Researcher: The target is fibroblast growth factor 1 isoform X1 from Anabrus simplex, or possibly one domain of it: MSTRSCVTVFVLLLSRLCIDRFEFTSGEWPQPVREGNPHFNRRLQLVSETGYYLTILPNGHVKGADEDSDPYTILDVLAAGVGKVKLRGVETGLYLAMDDRGILYGSDDHQDGSTVFIERPFAQYNTYESKEHRGWFVAIRKNGTAKPGPHTKLSQKSTKFLPVRGD

The starting antibody Fv, numbered sequentially along each chain, is: VH: QVQLVQSGAEVKKPGASVKLSCKASGYTFTSHFIHWVRQAPGQSLEWLGWISPNTGYTQYSQKFQDRVTITRDTSARTSYMELSSLRSGDTAVYFCARRATPSPYTPLEYWGKGTLVTVSS VL: DIQMTQSPDSLAVSLGERATINCKSSQSLLDDGVDDDLLAWYQQKPGQPPKVLIYWASNRASGVPDRFSASGSGTDFTLTISSLQAADVAVYYCHQYLEDPWTFGQGTKVEIK

Here is the predicted structure of the unmutated complex.
Amino acid sequence: MSTRSCVTVFVLLLSRLCIDRFEFTSGEWPQPVREGNPHFNRRLQLVSETGYYLTILPNGHVKGADEDSDPYTILDVLAAGVGKVKLRGVETGLYLAMDDRGILYGSDDHQDGSTVFIERPFAQYNTYESKEHRGWFVAIRKNGTAKPGPHTKLSQKSTKFLPVRGD
Amino acid sequence: QVQLVQSGAEVKKPGASVKLSCKASGYTFTSHFIHWVRQAPGQSLEWLGWISPNTGYTQYSQKFQDRVTITRDTSARTSYMELSSLRSGDTAVYFCARRATPSPYTPLEYWGKGTLVTVSS
Amino acid sequence: DIQMTQSPDSLAVSLGERATINCKSSQSLLDDGVDDDLLAWYQQKPGQPPKVLIYWASNRASGVPDRFSASGSGTDFTLTISSLQAADVAVYYCHQYLEDPWTFGQGTKVEIK
């Protein structure tokens, strides 16, 4: 179990009580980051400093929701290498992705590099930088819309997310 | 070379059901939604719904949601559309189509050739 | 549902002349999240599926000749064929992909005069 200094994770051992949240998909499932560490699957919500829950809708649209009860705000955080993650909407099975214009969307293509984000701590928050488009961050504007990657930077509230337990 | 190969023409009587197929090749089948769109003779295009081949999740046009069922078989790389309780107004060419990219912000770019369904008494 | 209305229903144009097709949506097609109008233009010839010409209201799809151009925003959109060729005889549709259900205009048939 990692410390809070790198990843703010609230997944408890008992988080597997209702269903096995570790979904095994050959070739796409992140390898254990630490020497054969057990399969690591965190179910949570990401709340932007602008006050919205990151949401992946069934049609692939990404936006912020202002209600914690919205089922599309519940995400699985999947390891994708050291300091790298994929974010999967639990309800839809879609992976958060960023296209070449910096537009966020939910993708069925979980093997695409567009679904990999670099997770870094920033005080009590995390930031999520596109692996394929370095310098572009996951962001939700103060009006609840996704902010395109080219308009993002670390100094902005819109790029900072507090992980909270999604149950 | 993305290809969507559709099943052959069908003739049905009112009240029957029809199940059409759309076999995909040239790309990873589970990476893009499949849409179904129909076109009655001399009329415009009418969207029926989509399916995520990865999860099986579907969304249907409200007009058809009580009669249409879209499914897929991932091992066969095939989507199916079933329309029940057919009536003469369901006579149309039924297309399957795929978006240009996995993004919902791109239009349908790859189309099957269509399957004619004729409903006559 | 977003209603899409094209004008005219049919259009006869001499070879080499300009053809103009208009499309009006019942509500704005601008998506605040992507800052683009989610409007496409399709060409359809008899017995064939539709072929996309324009996406995001004004962007030509790959392989589409530059005699095809499009403009507009919000609710009013235009497709222009600057110099009509025999191969351009077809039915043209505008299409919104902003929200479900996705809808199409009624079509504009373009013929040689």

Modeller: Every structure and effect here is a computed prediction, with no lab measurement behind it.

Researcher: What does the swap T30V do in VH, in CDR-H1?

Modeller: It is disfavored by the calculation. Valine replaces threonine's hydroxyl with a methyl group, but neither this mutant nor the starting design has a reliable placement on the target, so contacts cannot explain the difference.

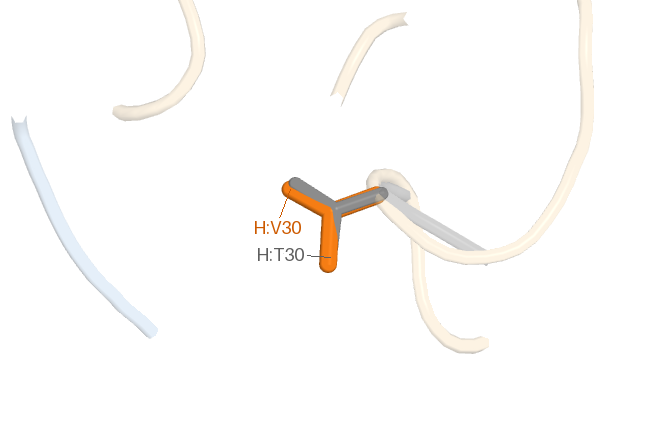
VH T30V with the old binder laid onto the new pose, the old side chain gray and the new one orange; target residues are blue in close-ups, though none is near enough to appear here. Here and below, any dashes link polar atoms that lie close in one sampled model; a bond that most other predictions lack is treated as absent in the text.

Researcher: And VH N54T, in CDR-H2?

Modeller: That is predicted to be harmful. Threonine stays polar but gives up asparagine's amide and branches close to the backbone. The pose remains uncertain.

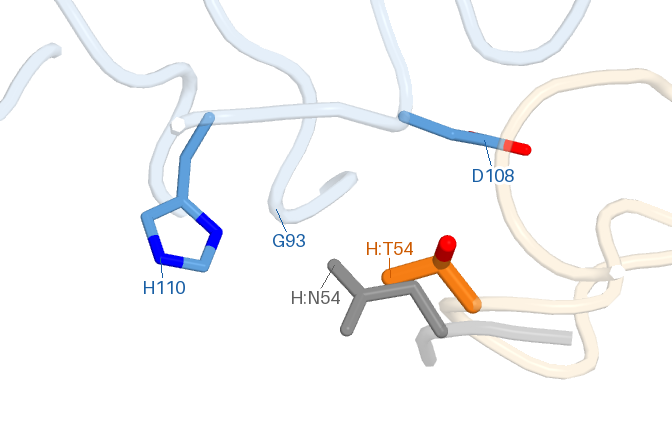
VH N54T with the target's Gly93, Asp108 and His110.

Researcher: How about VH S31R, in CDR-H1?

Modeller: The mutant is less likely to bind than the start, by the model. A small hydroxyl side chain becomes a long, positive one, with no dependable pose to show what it meets.

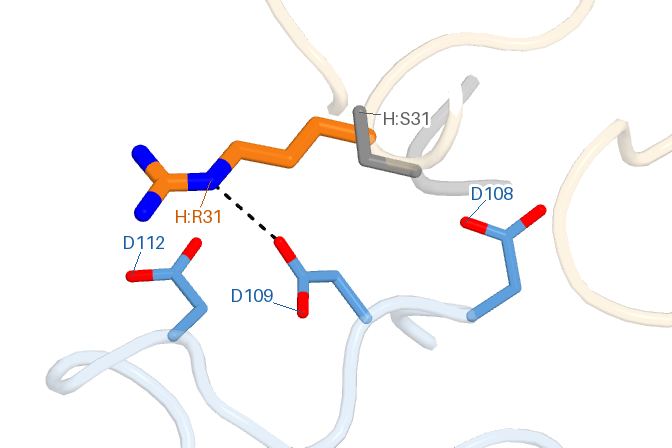
VH S31R with the target's Asp108, Asp109 and Asp112.

Researcher: What happens with VH P102M, in CDR-H3?

Modeller: The calculation disfavors it. Proline's ring restrains the backbone, so methionine may loosen the loop, but that is an inference without a settled interface to support it.

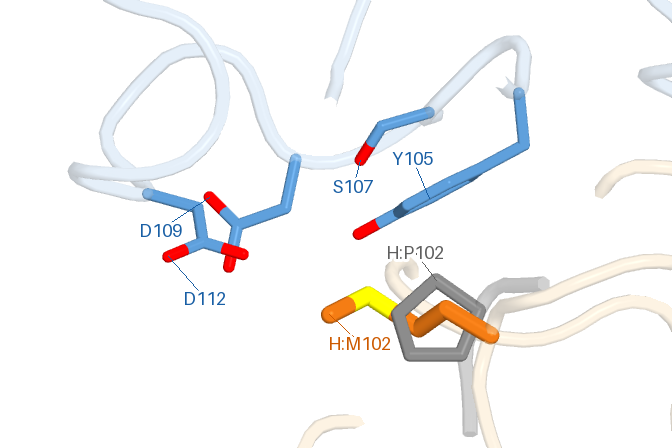
VH P102M with the target's Tyr105, Ser107, Asp109 and Asp112.

Researcher: And VH Y105S, further along that loop?

Modeller: It is predicted to destabilize the complex. Serine keeps a hydroxyl but loses the broad aromatic surface that tyrosine offers for packing. The placement is unresolved before and after.

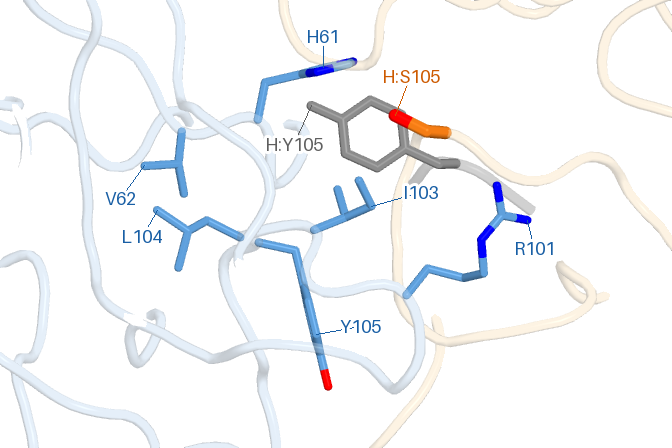
VH Y105S with target residues including His61, Ile103 and Tyr105.

Researcher: What about VH S52E, in CDR-H2?

Modeller: This swap is predicted to be harmful. It adds length and negative charge, though with the binder still unplaced I cannot say which matters.

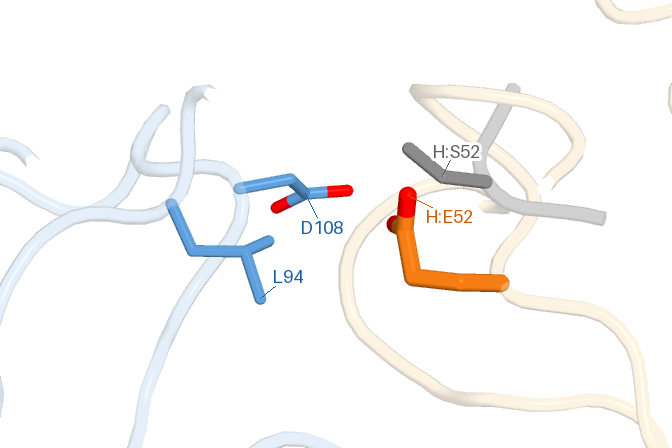
VH S52E with the target's Leu94 and Asp108.

Researcher: How does VH N54H fare?

Modeller: Histidine is disfavored by the calculation, as threonine is, and the pose stays doubtful. Both replacements remove the amide, which may be useful here. The starting design remains the running best.

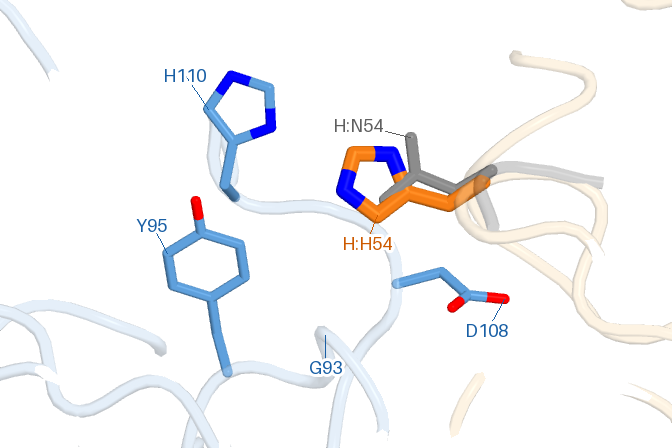
VH N54H with the target's Gly93, Tyr95, Asp108 and His110.

Researcher: What does VL D31G do, in CDR-L1?

Modeller: It is strongly favored by the calculation and becomes the running best. The binder now has a credible pose, yet VL Gly31 makes no consistent contact with the target, so the benefit seems indirect. Glycine may let the loop bend differently, or losing a charge may relieve this aspartate-rich stretch.

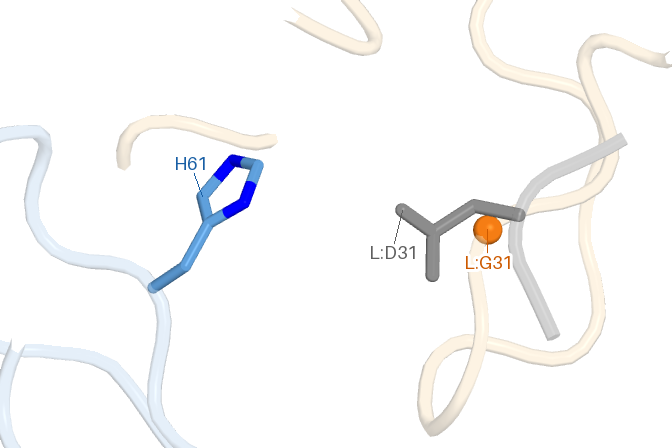
VL D31G with the target's His61.

Researcher: On that background, what about VH T106D, in CDR-H3?

Modeller: It is predicted to be harmless, with no clear gain. Neither threonine nor aspartate keeps in contact with the target, which probably explains why the charge is tolerated. The swap is not carried forward.

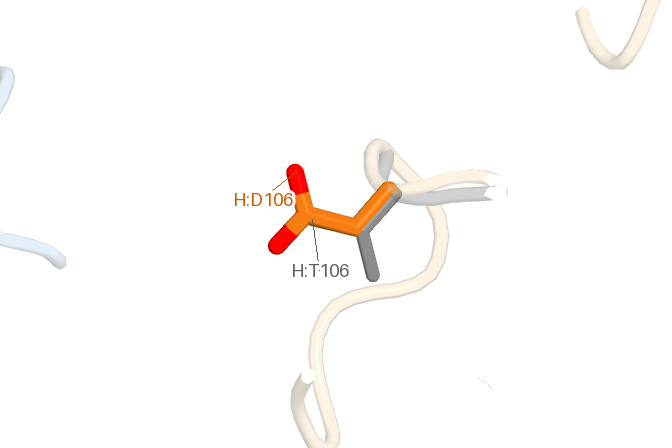
VH T106D, with no target residue near enough to be drawn.

Researcher: And VL D100H, in CDR-L3?

Modeller: The model makes this mutant much less likely to bind. VL Asp100 only grazes the target's Asn59, yet with histidine the pose becomes unreliable. So light a contact does not explain the loss; the aspartate may help shape its loop, or the ring may be too bulky.

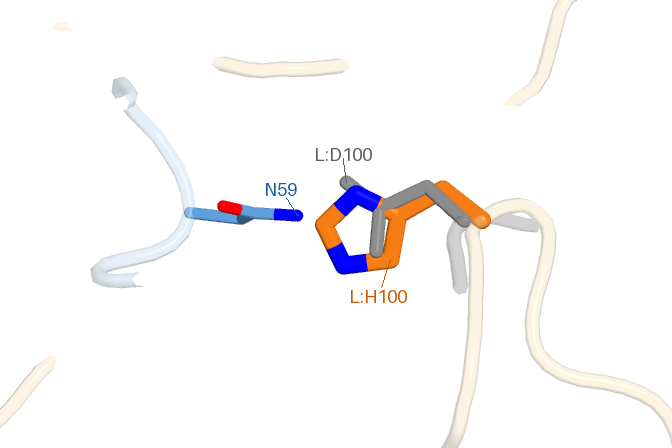
VL D100H laid onto the earlier design's pose, with the target's Asn59.

Researcher: What happens with VH S31K?

Modeller: It is predicted to destabilize the complex greatly. VH Ser31 rests against the target's Asp109, and lysine leaves no trustworthy pose, although its charge might seem to suit that partner. Arginine also loses on the starting design, so I infer that a long, positive side chain fits poorly here.

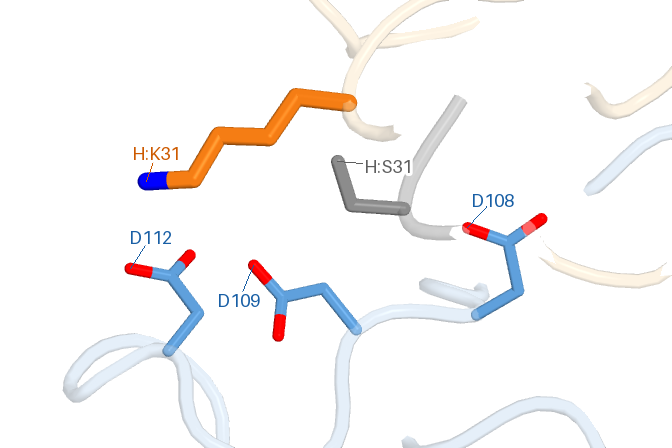
VH S31K with the target's Asp108, Asp109 and Asp112.

Researcher: How about VL D32E, in CDR-L1?

Modeller: That is predicted to be helpful, and it joins VL D31G in the running best. Both aspartate and glutamate lie against the target's Thr145. The extra methylene may let the same charge sit more comfortably, but no new partner accounts for the gain.

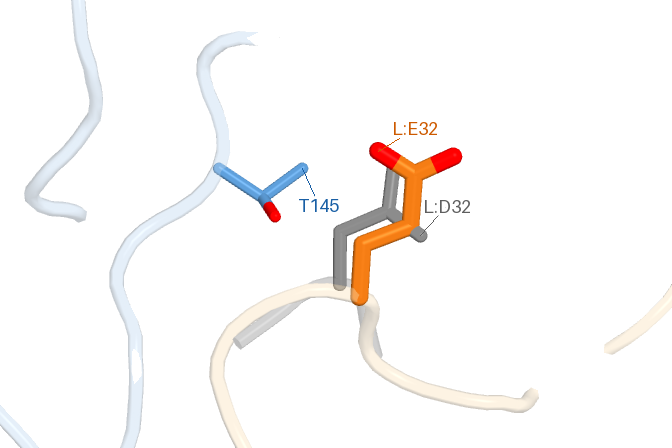
VL D32E with the target's Thr145.

Researcher: What does VH P104H do, in CDR-H3?

Modeller: The calculation strongly disfavors it. VH Pro104 nestles against the target's Gly60, His61 and Tyr105, all in strands, and with histidine the binder has no secure placement. Proline probably supplies both a compact packing surface and a fixed bend, which the larger, polar residue cannot reproduce.

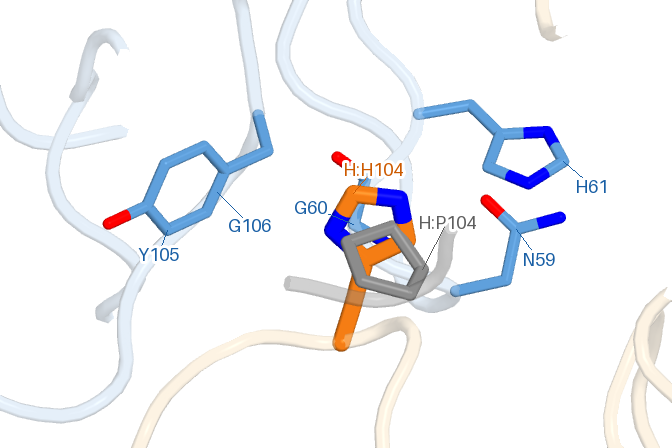
VH P104H with target residues including Gly60, His61 and Tyr105.

Researcher: And VH S103T, next door?

Modeller: It is predicted to be very harmful. Threonine keeps serine's contact with the target's Tyr105 and also reaches the target's Asp99, while VH Asn54 gains a hydrogen bond to the backbone of the target's Asp108. However, VH Ser31 and VH Pro102 both lose their packing on the target's Asp109. The added methyl may shift the binder enough to cost more than the new contacts repay.

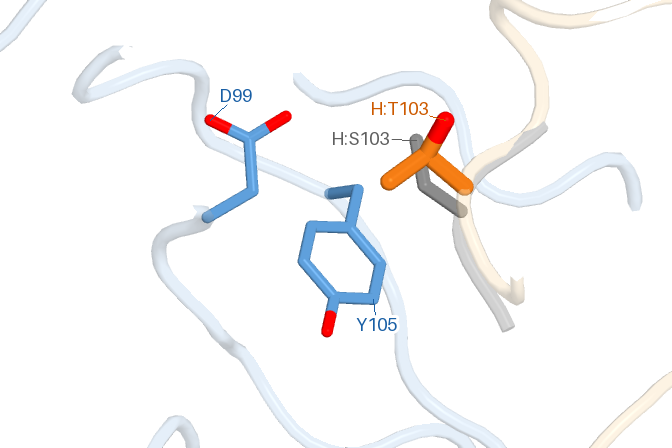
VH S103T with the target's Asp99 and Tyr105.

Researcher: What about VH Y57R, in CDR-H2?

Modeller: This swap is predicted to stabilize the complex and is carried forward. VH Tyr57 lies against the target's Pro58 and hydrogen-bonds to its helical Tyr72. Arginine keeps the Pro58 contact and loses that bond, while VH Asn54 gains a hydrogen bond to the target's Asp108. Perhaps the more flexible side chain lets CDR-H2 settle closer to that aspartate.

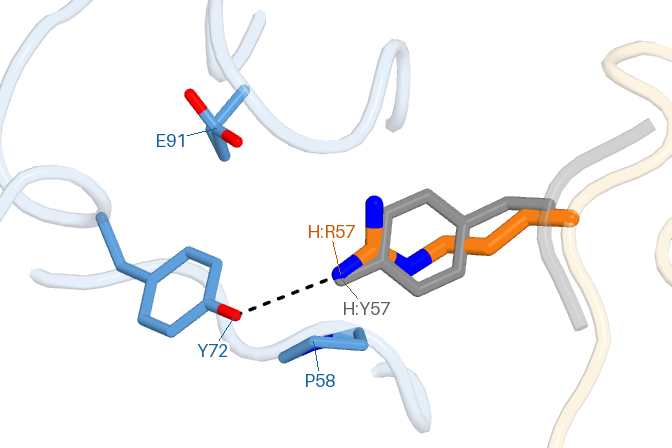
VH Y57R with the target's Pro58, Tyr72 and Glu91.

Researcher: Which design comes out best overall?

Modeller: The one combining VL D31G, VL D32E and VH Y57R. It has a confidently modelled interface and, by the model, is far more likely to bind than the start.

Its sequence is: VH: QVQLVQSGAEVKKPGASVKLSCKASGYTFTSHFIHWVRQAPGQSLEWLGWISPNTGRTQYSQKFQDRVTITRDTSARTSYMELSSLRSGDTAVYFCARRATPSPYTPLEYWGKGTLVTVSS VL: DIQMTQSPDSLAVSLGERATINCKSSQSLLGEGVDDDLLAWYQQKPGQPPKVLIYWASNRASGVPDRFSASGSGTDFTLTISSLQAADVAVYYCHQYLEDPWTFGQGTKVEIK

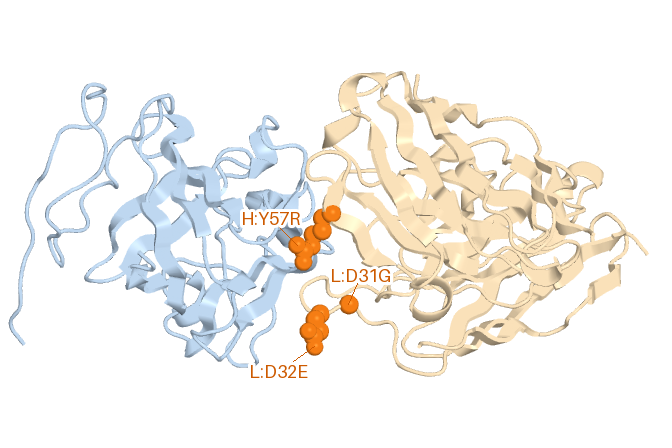
The whole final complex, with the target pale blue, the binder pale orange and side chains that differ from the start as orange spheres.

Researcher: So what does this target want from a binder?

Modeller: The predictions favor a closely fitted CDR-H3 against its strands. VH Ser103, Pro104 and Tyr105 all meet the target's Tyr105. The proline also covers the target's Asn59, Gly60 and His61, and the tyrosine reaches its His61 and Ile103. That argues for a small residue, a rigid one and an aromatic one, in that order.

Around the target's acidic loop, they favor compact, uncharged partners. VH Ser52 and Asn54 hydrogen-bond to Asp108, and VH Ser31 and Pro102 rest on Asp109. Larger side chains pack nearby: VH Phe33 on the target's Leu94 and Asp108, VH Trp50 on its Pro58 and Asn59, and VH Arg57 on its Pro58.

The modelled VL supplies acids for the target's basic residues. VL Asp35 forms a salt bridge with Arg141 and touches Pro148, while VL Asp36 pairs with Arg101, against which VL Trp56 also lies. These residues are not varied, so their importance is inferred. Glycine is favored at VL 31, and glutamate at VL 32 beside the target's Thr145.

The predictions argue most strongly against lysine at VH 31, added bulk at VH 103 or 104, and histidine at VL 100. The losses at VH 30, 52, 54, 102 and 105 are weaker guidance, because they arise on a binder with no settled pose.